Target: Mono-oxygenase ydhR, from Actinomycetes (possibly one domain of the full protein): MYLQFVLWDLSKSDVSVEDLRGYLRDYAVEAYSRLPGMRLKMWFANPERQVWGAVYLWDGAEYMDGPARVSRAVRLIGYPPTSVSVFEVEAVAEGDSAYENLTALGRAFT
Starting binder, a nanobody: QVQLQESGGGLVQAGGSLRLSCAASGSDISLYSMGWYRQAPGKQRELVAHSYYGVVTKYADSVKGRFTISRDNAKNTVYLQMNSLKPEDTAVYYCNARAGAFSEEPEDYWGQGTQVTVSS

The two are predicted to dock like this:
């Protein structure tokens, strides 16, 4: 099981974090819900620092570059990610959260 | 788009060593999973080694312990160190790059290949 962090520096892009929130609402969250071998994806941003990113939790390495593709981020932002970092998961703890379902959570849905 | 150019192939005696290089341009190799594949005449292209961002590497059983994939990000280059070469390693060797799921394109990127010939 693998974590993949993907980051963009938006400083050279014509799109804003708010534009990308629209992309999440209108397309990406639904599209990624069907991606094979992806257990969880969380998008994150810092608008003041012009950072956009996501973390994927993958079942296996073959899914990270598999044939199923749903991303529109490279086209929308206008360039590839600033960085990609991958780690093998060493352990997991599932805590006692107030949220039983993570779907529809996040800043893009407020 | 990334462009890939292989080099370092040639004629070598069985038991010898070669190091193949794959120079990349147009994009950083750190954004890709990188691999080496080979094709002998009349056969299908087969896996030799594939590195998933340096976290996990898959080798064909026939090359395990003899071949090593590595990379030098400063030179934007991937290597295949081939030791204890056998006549059955004779093939055209291709460098491969795959963009991750952050890309909308499911395509592999391939070099033009470099010939390795192992004589007995």
Residues are numbered sequentially along each chain as shown, not by an antibody scheme. Every structure, contact and ranking described here is computed by a predictive model; none has been measured in a laboratory.

The first candidate carries S33H + P106E and is predicted to be severely damaging. In the starting design, Ser33, in the first binding loop (CDR1), hydrogen-bonds to the target's Asp65, while Pro106, late in CDR3, packs against the target's Arg69. Neither new side chain is placed with confidence, so the contacts cannot explain the drop. Histidine is much bulkier than serine, and crowding beside Asp65 is one possible cause. The starting design remains the working design.

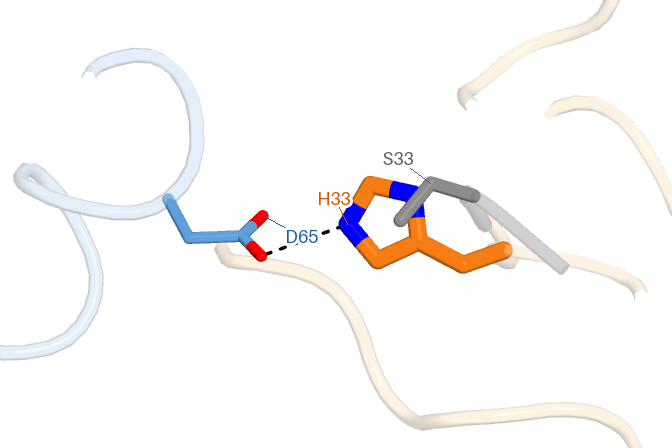
Close-up of S33H, with the old side chain in gray, the new one in orange and the target's Asp65 in blue. Here and below, any dashes link polar atoms that lie close in one sampled model; the text follows the consensus of the predictions, so the two can differ.

The second candidate pairs S33H + V56P, and it too ranks far worse. Val56, in CDR2, packs on the target's Tyr2 in the working design. Again neither replacement has a reliable predicted position. S33H is common to both candidates, but each time it has a partner, so its own share of the loss remains unknown. Both edits are dropped.

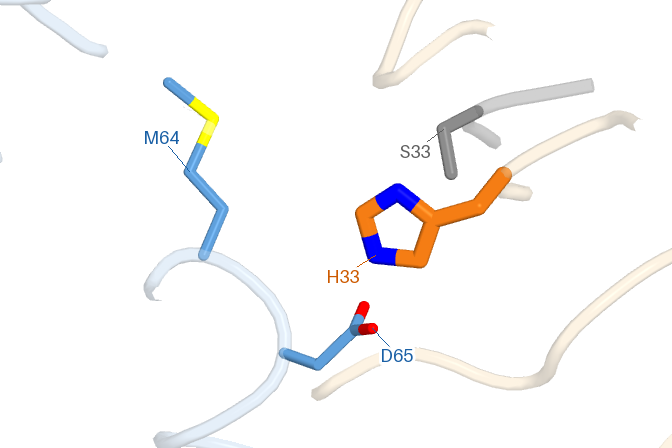
Close-up of S33H, with the target's Met64 and Asp65.

Next comes a single edit in CDR3, F102W, which is expected to be a stronger binder. Phe102 packs on the target's Pro81 and Val84, and its backbone hydrogen-bonds to Ser71. Trp102 keeps that backbone bond and packs on Val6, Val74, Pro80 and Pro81. The likely reason is size: a larger aromatic side chain can cover more of this nonpolar surface. Because the edit stands alone, the gain belongs to it. F102W is carried forward in the working design.

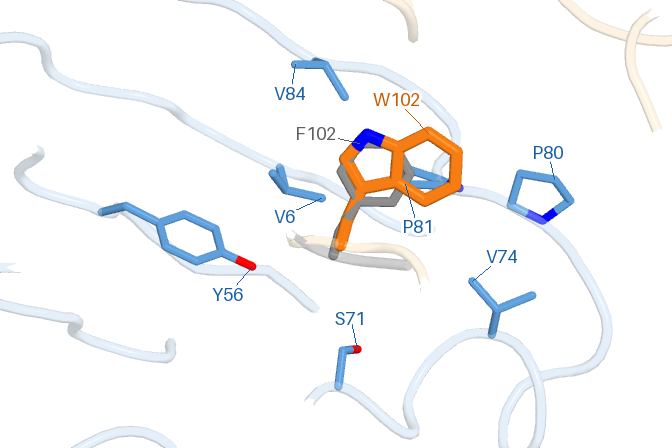
Close-up of F102W, with the target's Val6, Tyr56, Ser71, Val74, Pro80, Pro81 and Val84.

L31F, in CDR1, ranks worse. Leu31 packs on the target's Pro81, Ser83 and Val84; Phe31 holds on to Ser83 and Val84 but exchanges Pro81 for Thr82. A plausible reading is that the bigger ring fits less well here, giving up a nonpolar neighbor for a more polar one. More aromatic surface is not useful everywhere. Leu31 stays.

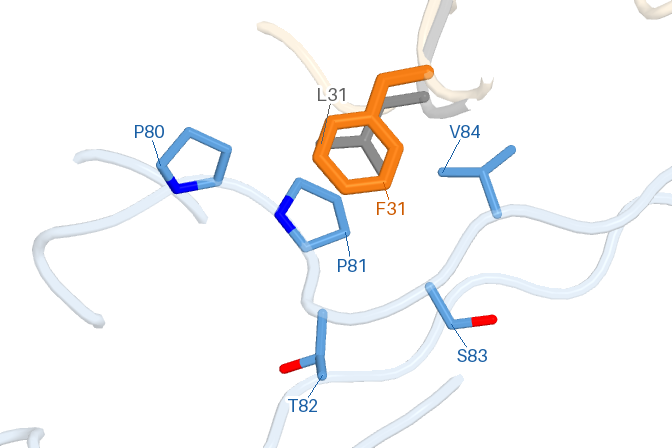
Close-up of L31F, with the target's Pro80, Pro81, Thr82, Ser83 and Val84.

The next candidate combines Y52W + E104D and is predicted to be advantageous. In CDR2, Tyr52 packs on the target's Ala61 and Asp65. Trp52 keeps both, adds Met64, and hydrogen-bonds to Asp65 and to the backbone of Ala61. In CDR3, Glu104 and its shorter replacement Asp104 both form a salt bridge with the target's Arg75, though the packing on Arg72 and Arg75 is lost. Tryptophan's combination of a broad ring and a polar group may suit this mixed patch, but the two edits are not separated. Both join the working design.

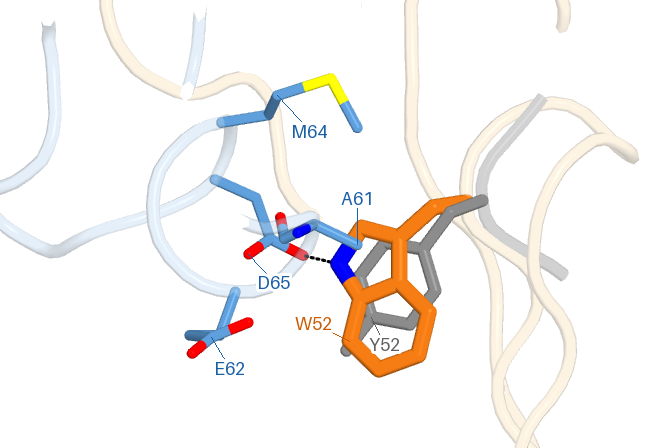
Close-up of Y52W, with the target's Ala61, Glu62, Met64 and Asp65.

A101G, in CDR3, is expected to be a weaker binder. Ala101 packs on the target's Tyr56 and Trp58, and its backbone hydrogen-bonds to the target's Tyr32. Gly101 keeps the Tyr32 bond and gains backbone bonds to Tyr56 and Met64, but no longer packs on either aromatic residue. The loss of alanine's small nonpolar side chain may outweigh the added hydrogen bonds. Ala101 is kept for now.

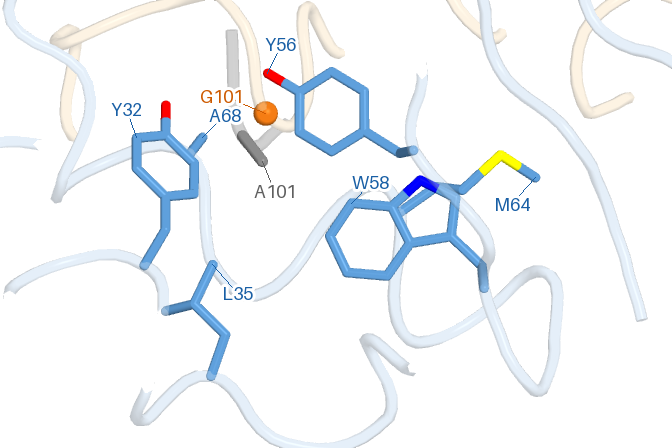
Close-up of A101G, with the target's Tyr32, Leu35, Tyr56, Trp58, Met64 and Ala68.

S103G, two positions along, is predicted to be tolerated, with a ranking about level with the working design. Ser103 only skims the target near Arg69, Ser71 and Val74, and Gly103 sits just as lightly near Ala68, Arg69 and Ser71. A side chain that contributes so little can probably be removed at little cost. With no clear gain, the edit is not adopted.

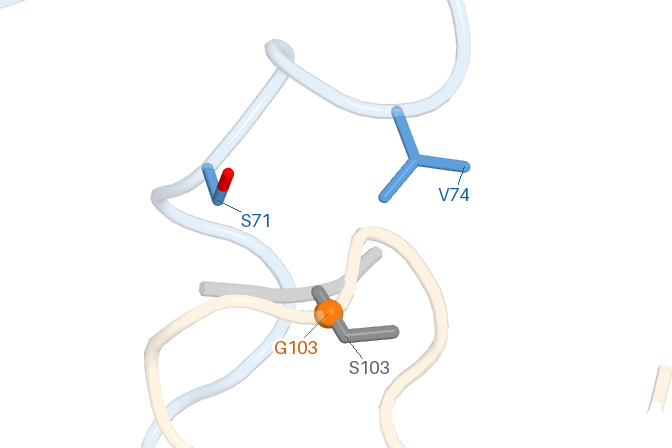
Close-up of S103G, with the target's Ser71 and Val74.

S33T + Y53R follows, and the pair ranks far worse. Thr33 loses serine's hydrogen bond to the target's Asp65 and merely sits near it. In CDR2, Tyr53 packs on Val84 and Val86; Arg53 keeps only the Val84 packing, though its side chain adds a hydrogen bond to that residue's backbone. A charged side chain is probably a poorer match than tyrosine for two valines, but the damage cannot be divided between the edits. Neither is retained.

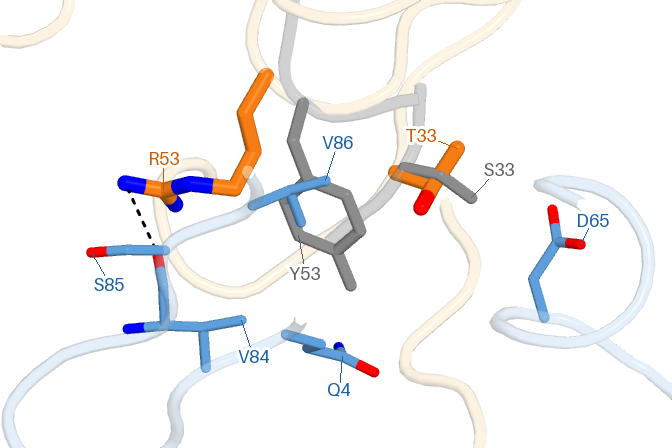
Close-up of S33T and Y53R, with the target's Gln4, Asp65, Val84, Ser85 and Val86.

L31M + S33K changes CDR1 twice and is predicted to be strongly damaging. Met31 still packs on the target's Pro81 and Val84, gaining Pro80 and losing Ser83. Lys33 even forms a salt bridge with Asp65, as its opposite charge allows. Elsewhere, His50 loses its hydrogen bond to Asp65, and Trp52 no longer packs there. These shifts do not fully explain so large a drop, but they show that a new salt bridge does not guarantee a better ranking. The working design is unchanged.

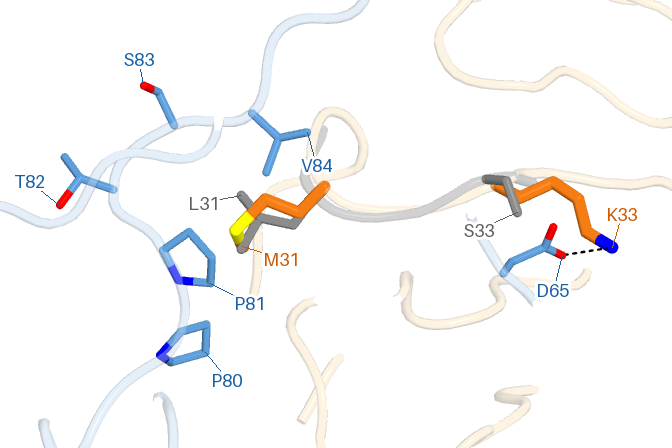
Close-up of L31M and S33K, with the target's Asp65, Pro80, Pro81, Thr82, Ser83 and Val84.

W102F + E105P reverses the earlier change at 102 and alters a CDR3 neighbor; the result is expected to be a far weaker binder. In the working design, Trp102 packs on the target's Val6, Val74, Pro81 and Val84. Phe102 reaches Trp8, Val74, Pro80 and Pro81 and keeps the backbone bond to Ser71. Glu105 has a backbone hydrogen bond to Arg69, which Pro105 lacks. The smaller ring is a reasonable suspect, given that F102W helped on its own, but Pro105 may contribute too. Trp102 and Glu105 remain.

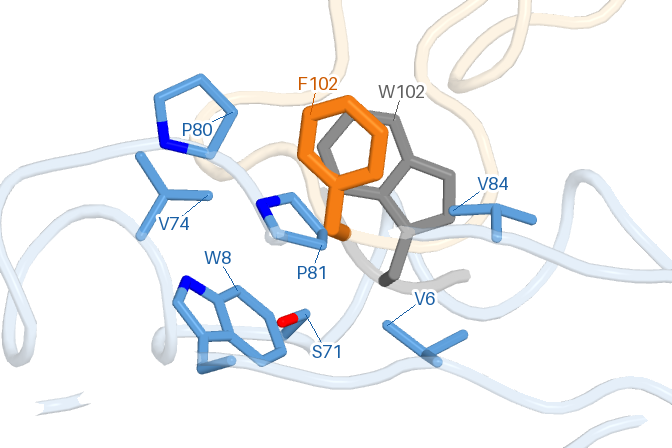
Close-up of W102F, with the target's Val6, Trp8, Ser71, Val74, Pro80, Pro81 and Val84.

H50R + Y53F, both in CDR2, ranks about the same as the working design. His50 hydrogen-bonds to the target's Asp65, and Arg50 replaces that with a salt bridge. Phe53 packs on Val84 and Val86 just as Tyr53 does. This suggests that the aromatic ring matters more at 53 than tyrosine's hydroxyl, although a small cost from one edit could be hidden by the other. Neither is carried forward.

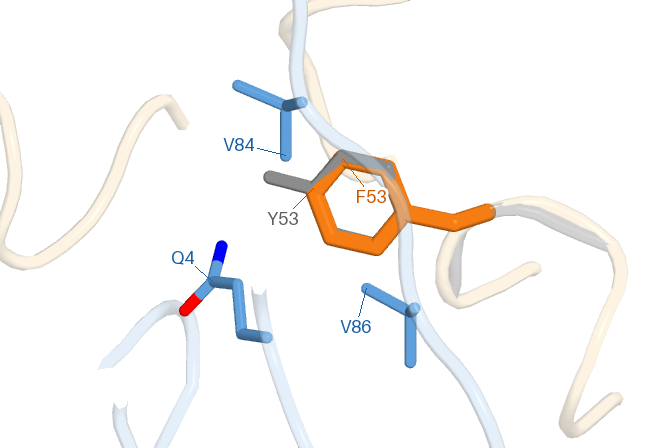
Close-up of Y53F, with the target's Gln4, Val84 and Val86.

G100P + W102Y returns to CDR3 and is predicted to be severely damaging. Gly100 lies close to the target's Met64 and Asp65 without packing firmly, and Pro100 does no better. Tyr102 keeps Val6, Pro81, Val84 and the backbone bond to Ser71, but loses Val74. Tyrosine is smaller and more polar than tryptophan, which may suit this nonpolar surface less, while proline's rigidity could also disturb the loop. Both edits are set aside.

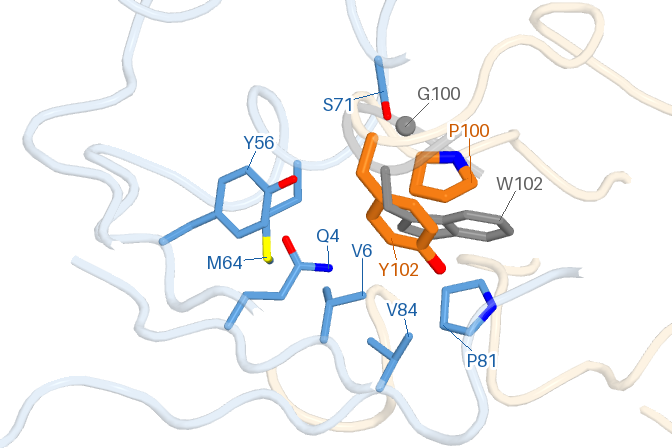
Close-up of G100P and W102Y, with the target's Gln4, Val6, Tyr56, Met64, Ser71, Pro81 and Val84.

L31R + G100I also ranks far worse. Leu31 packs on the target's Pro81, Ser83 and Val84, where a charged arginine looks like a poor substitute. Neither Arg31 nor Ile100 is confidently placed, however, so that remains a guess from chemistry alone. The working design stands.

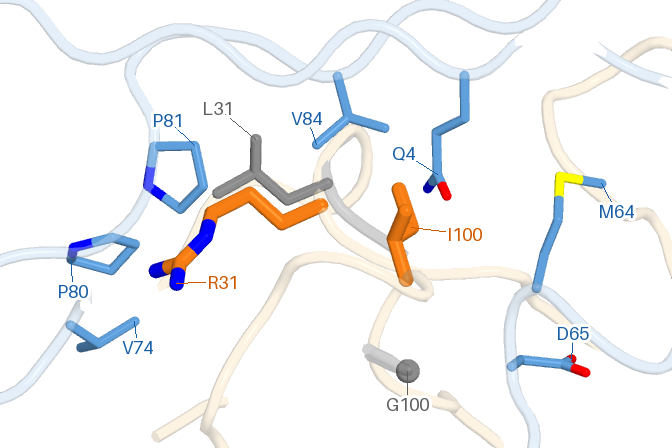
Close-up of L31R and G100I, with the variant laid onto the earlier design's pose and the target's Gln4, Met64, Asp65, Val74, Pro80, Pro81 and Val84.

G100D + A101G is expected to be a stronger binder. Asp100 packs on the target's Met64 and Asp65, and its backbone hydrogen-bonds to Gln4. Gly101 gives up the packing on Tyr56 and Trp58 but has backbone bonds to Tyr56 and Met64. Placing an acid beside Asp65 is not an obvious charge match, so the added backbone bonds are the likelier help. A101G ranked worse alone, so its value, if any, depends on its new neighbor. Both edits enter the working design.

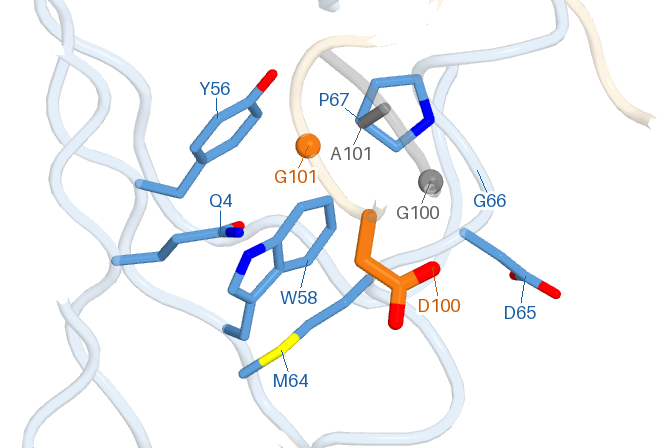
Close-up of G100D and A101G, with the target's Gln4, Tyr56, Trp58, Met64, Asp65, Gly66 and Pro67.

D100Y + E105Q ranks worse. Tyr100 packs on the target's Asp65 and Ala68 and gains a backbone bond to Ala68, but loses Met64 and the backbone bond to Gln4. Residue 105 lies only loosely against the target with either side chain. The larger tyrosine may displace the favorable arrangement at 100, though the pair leaves this unproven. Asp100 and Glu105 stay.

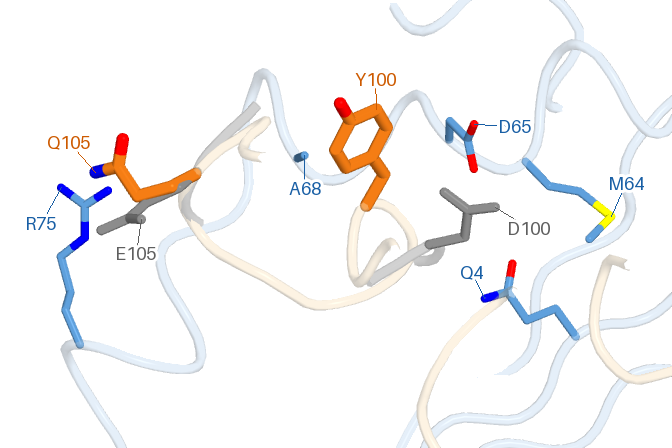
Close-up of D100Y and E105Q, with the target's Gln4, Met64, Asp65, Ala68 and Arg75.

Y53K + D100V is predicted to be far more damaging. Lys53 packs on the target's Val86 but not Val84, whose backbone its side chain hydrogen-bonds instead. Val100 keeps Met64 and the backbone bond to Gln4 while losing Asp65. As with arginine at 53, a positive charge seems a weak replacement for an aromatic ring against valines, but here too a second edit clouds the verdict. Neither is kept.

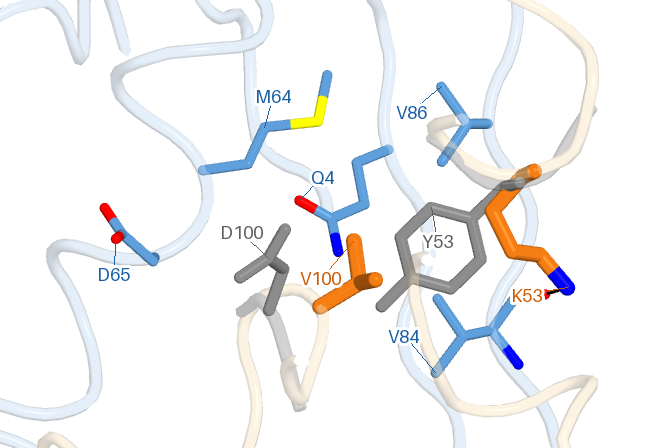
Close-up of Y53K and D100V, with the target's Gln4, Met64, Asp65, Val84 and Val86.

The last candidate, G101N + D104P, ranks far worse. Asn101 hydrogen-bonds to the target's Gln4 and Tyr56 but loses the backbone bond to Met64. Asp104 has a salt bridge with Arg75 and hydrogen bonds to Ser71 and to the backbone of Ala73, Val74 and Arg75; Pro104 retains only packing on Val74 and Arg75. Proline's side chain has no charge or polar group to replace those interactions, a likely but not isolated cause. The working design is unchanged.

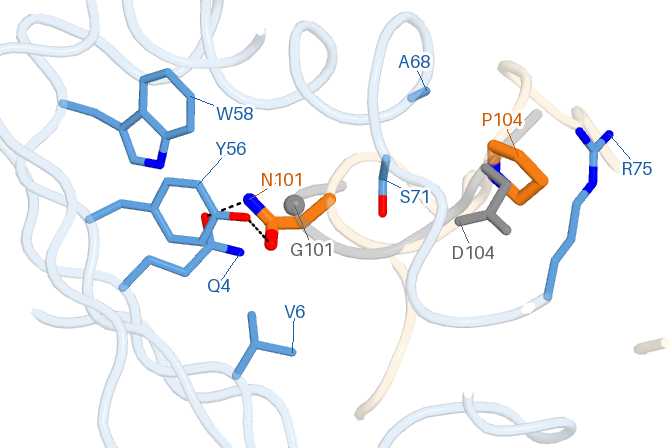
Close-up of G101N and D104P, with the target's Gln4, Val6, Tyr56, Trp58, Ala68, Ser71 and Arg75.

The best design overall is therefore the one carrying Y52W + G100D + A101G + F102W + E104D, which is expected to be a far stronger binder than the start: QVQLQESGGGLVQAGGSLRLSCAASGSDISLYSMGWYRQAPGKQRELVAHSWYGVVTKYADSVKGRFTISRDNAKNTVYLQMNSLKPEDTAVYYCNARADGWSDEPEDYWGQGTQVTVSS

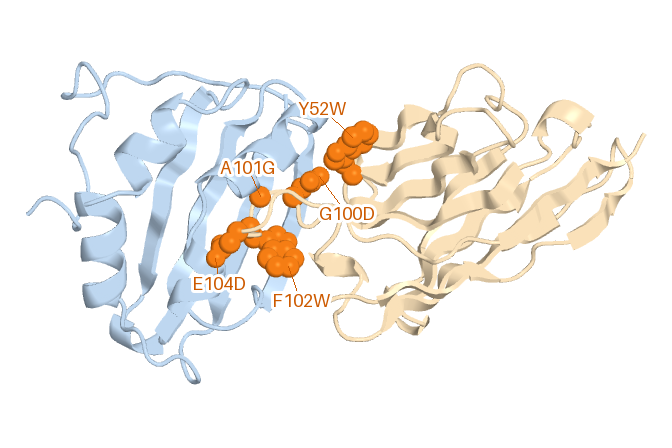
The whole final complex, with the target in pale blue, the binder in pale orange and the side chains that differ from the start as orange spheres.

Taken together, the predictions favor a binder that matches two kinds of surface on this target. The nonpolar area around Val74, Pro80 and Pro81 favors a large aromatic at binder position 102: tryptophan beats phenylalanine in a clean comparison, and tyrosine fared badly in a pair. Position 31 favors leucine; phenylalanine alone ranks worse, and methionine and arginine failed in combinations. Position 53 appears to need an aromatic ring against Val84 and Val86, with lysine and arginine best avoided.

The polar area around Ser71 and Arg75 favors an acid at 104, and aspartate serves well there. Tryptophan at 52 fits beside Ala61, although its benefit was never separated from that of Asp104. Aspartate at 100 and glycine at 101 are best treated as a unit, since the glycine alone was unfavorable. Serine at 33 is the cautious choice: histidine, threonine and lysine all appeared in far worse candidates, though never alone. Position 103 tolerates glycine and offers little to gain. The broader lesson is to match size, polarity and charge to each patch, and not to expect one added hydrogen bond or salt bridge to rescue a poor fit.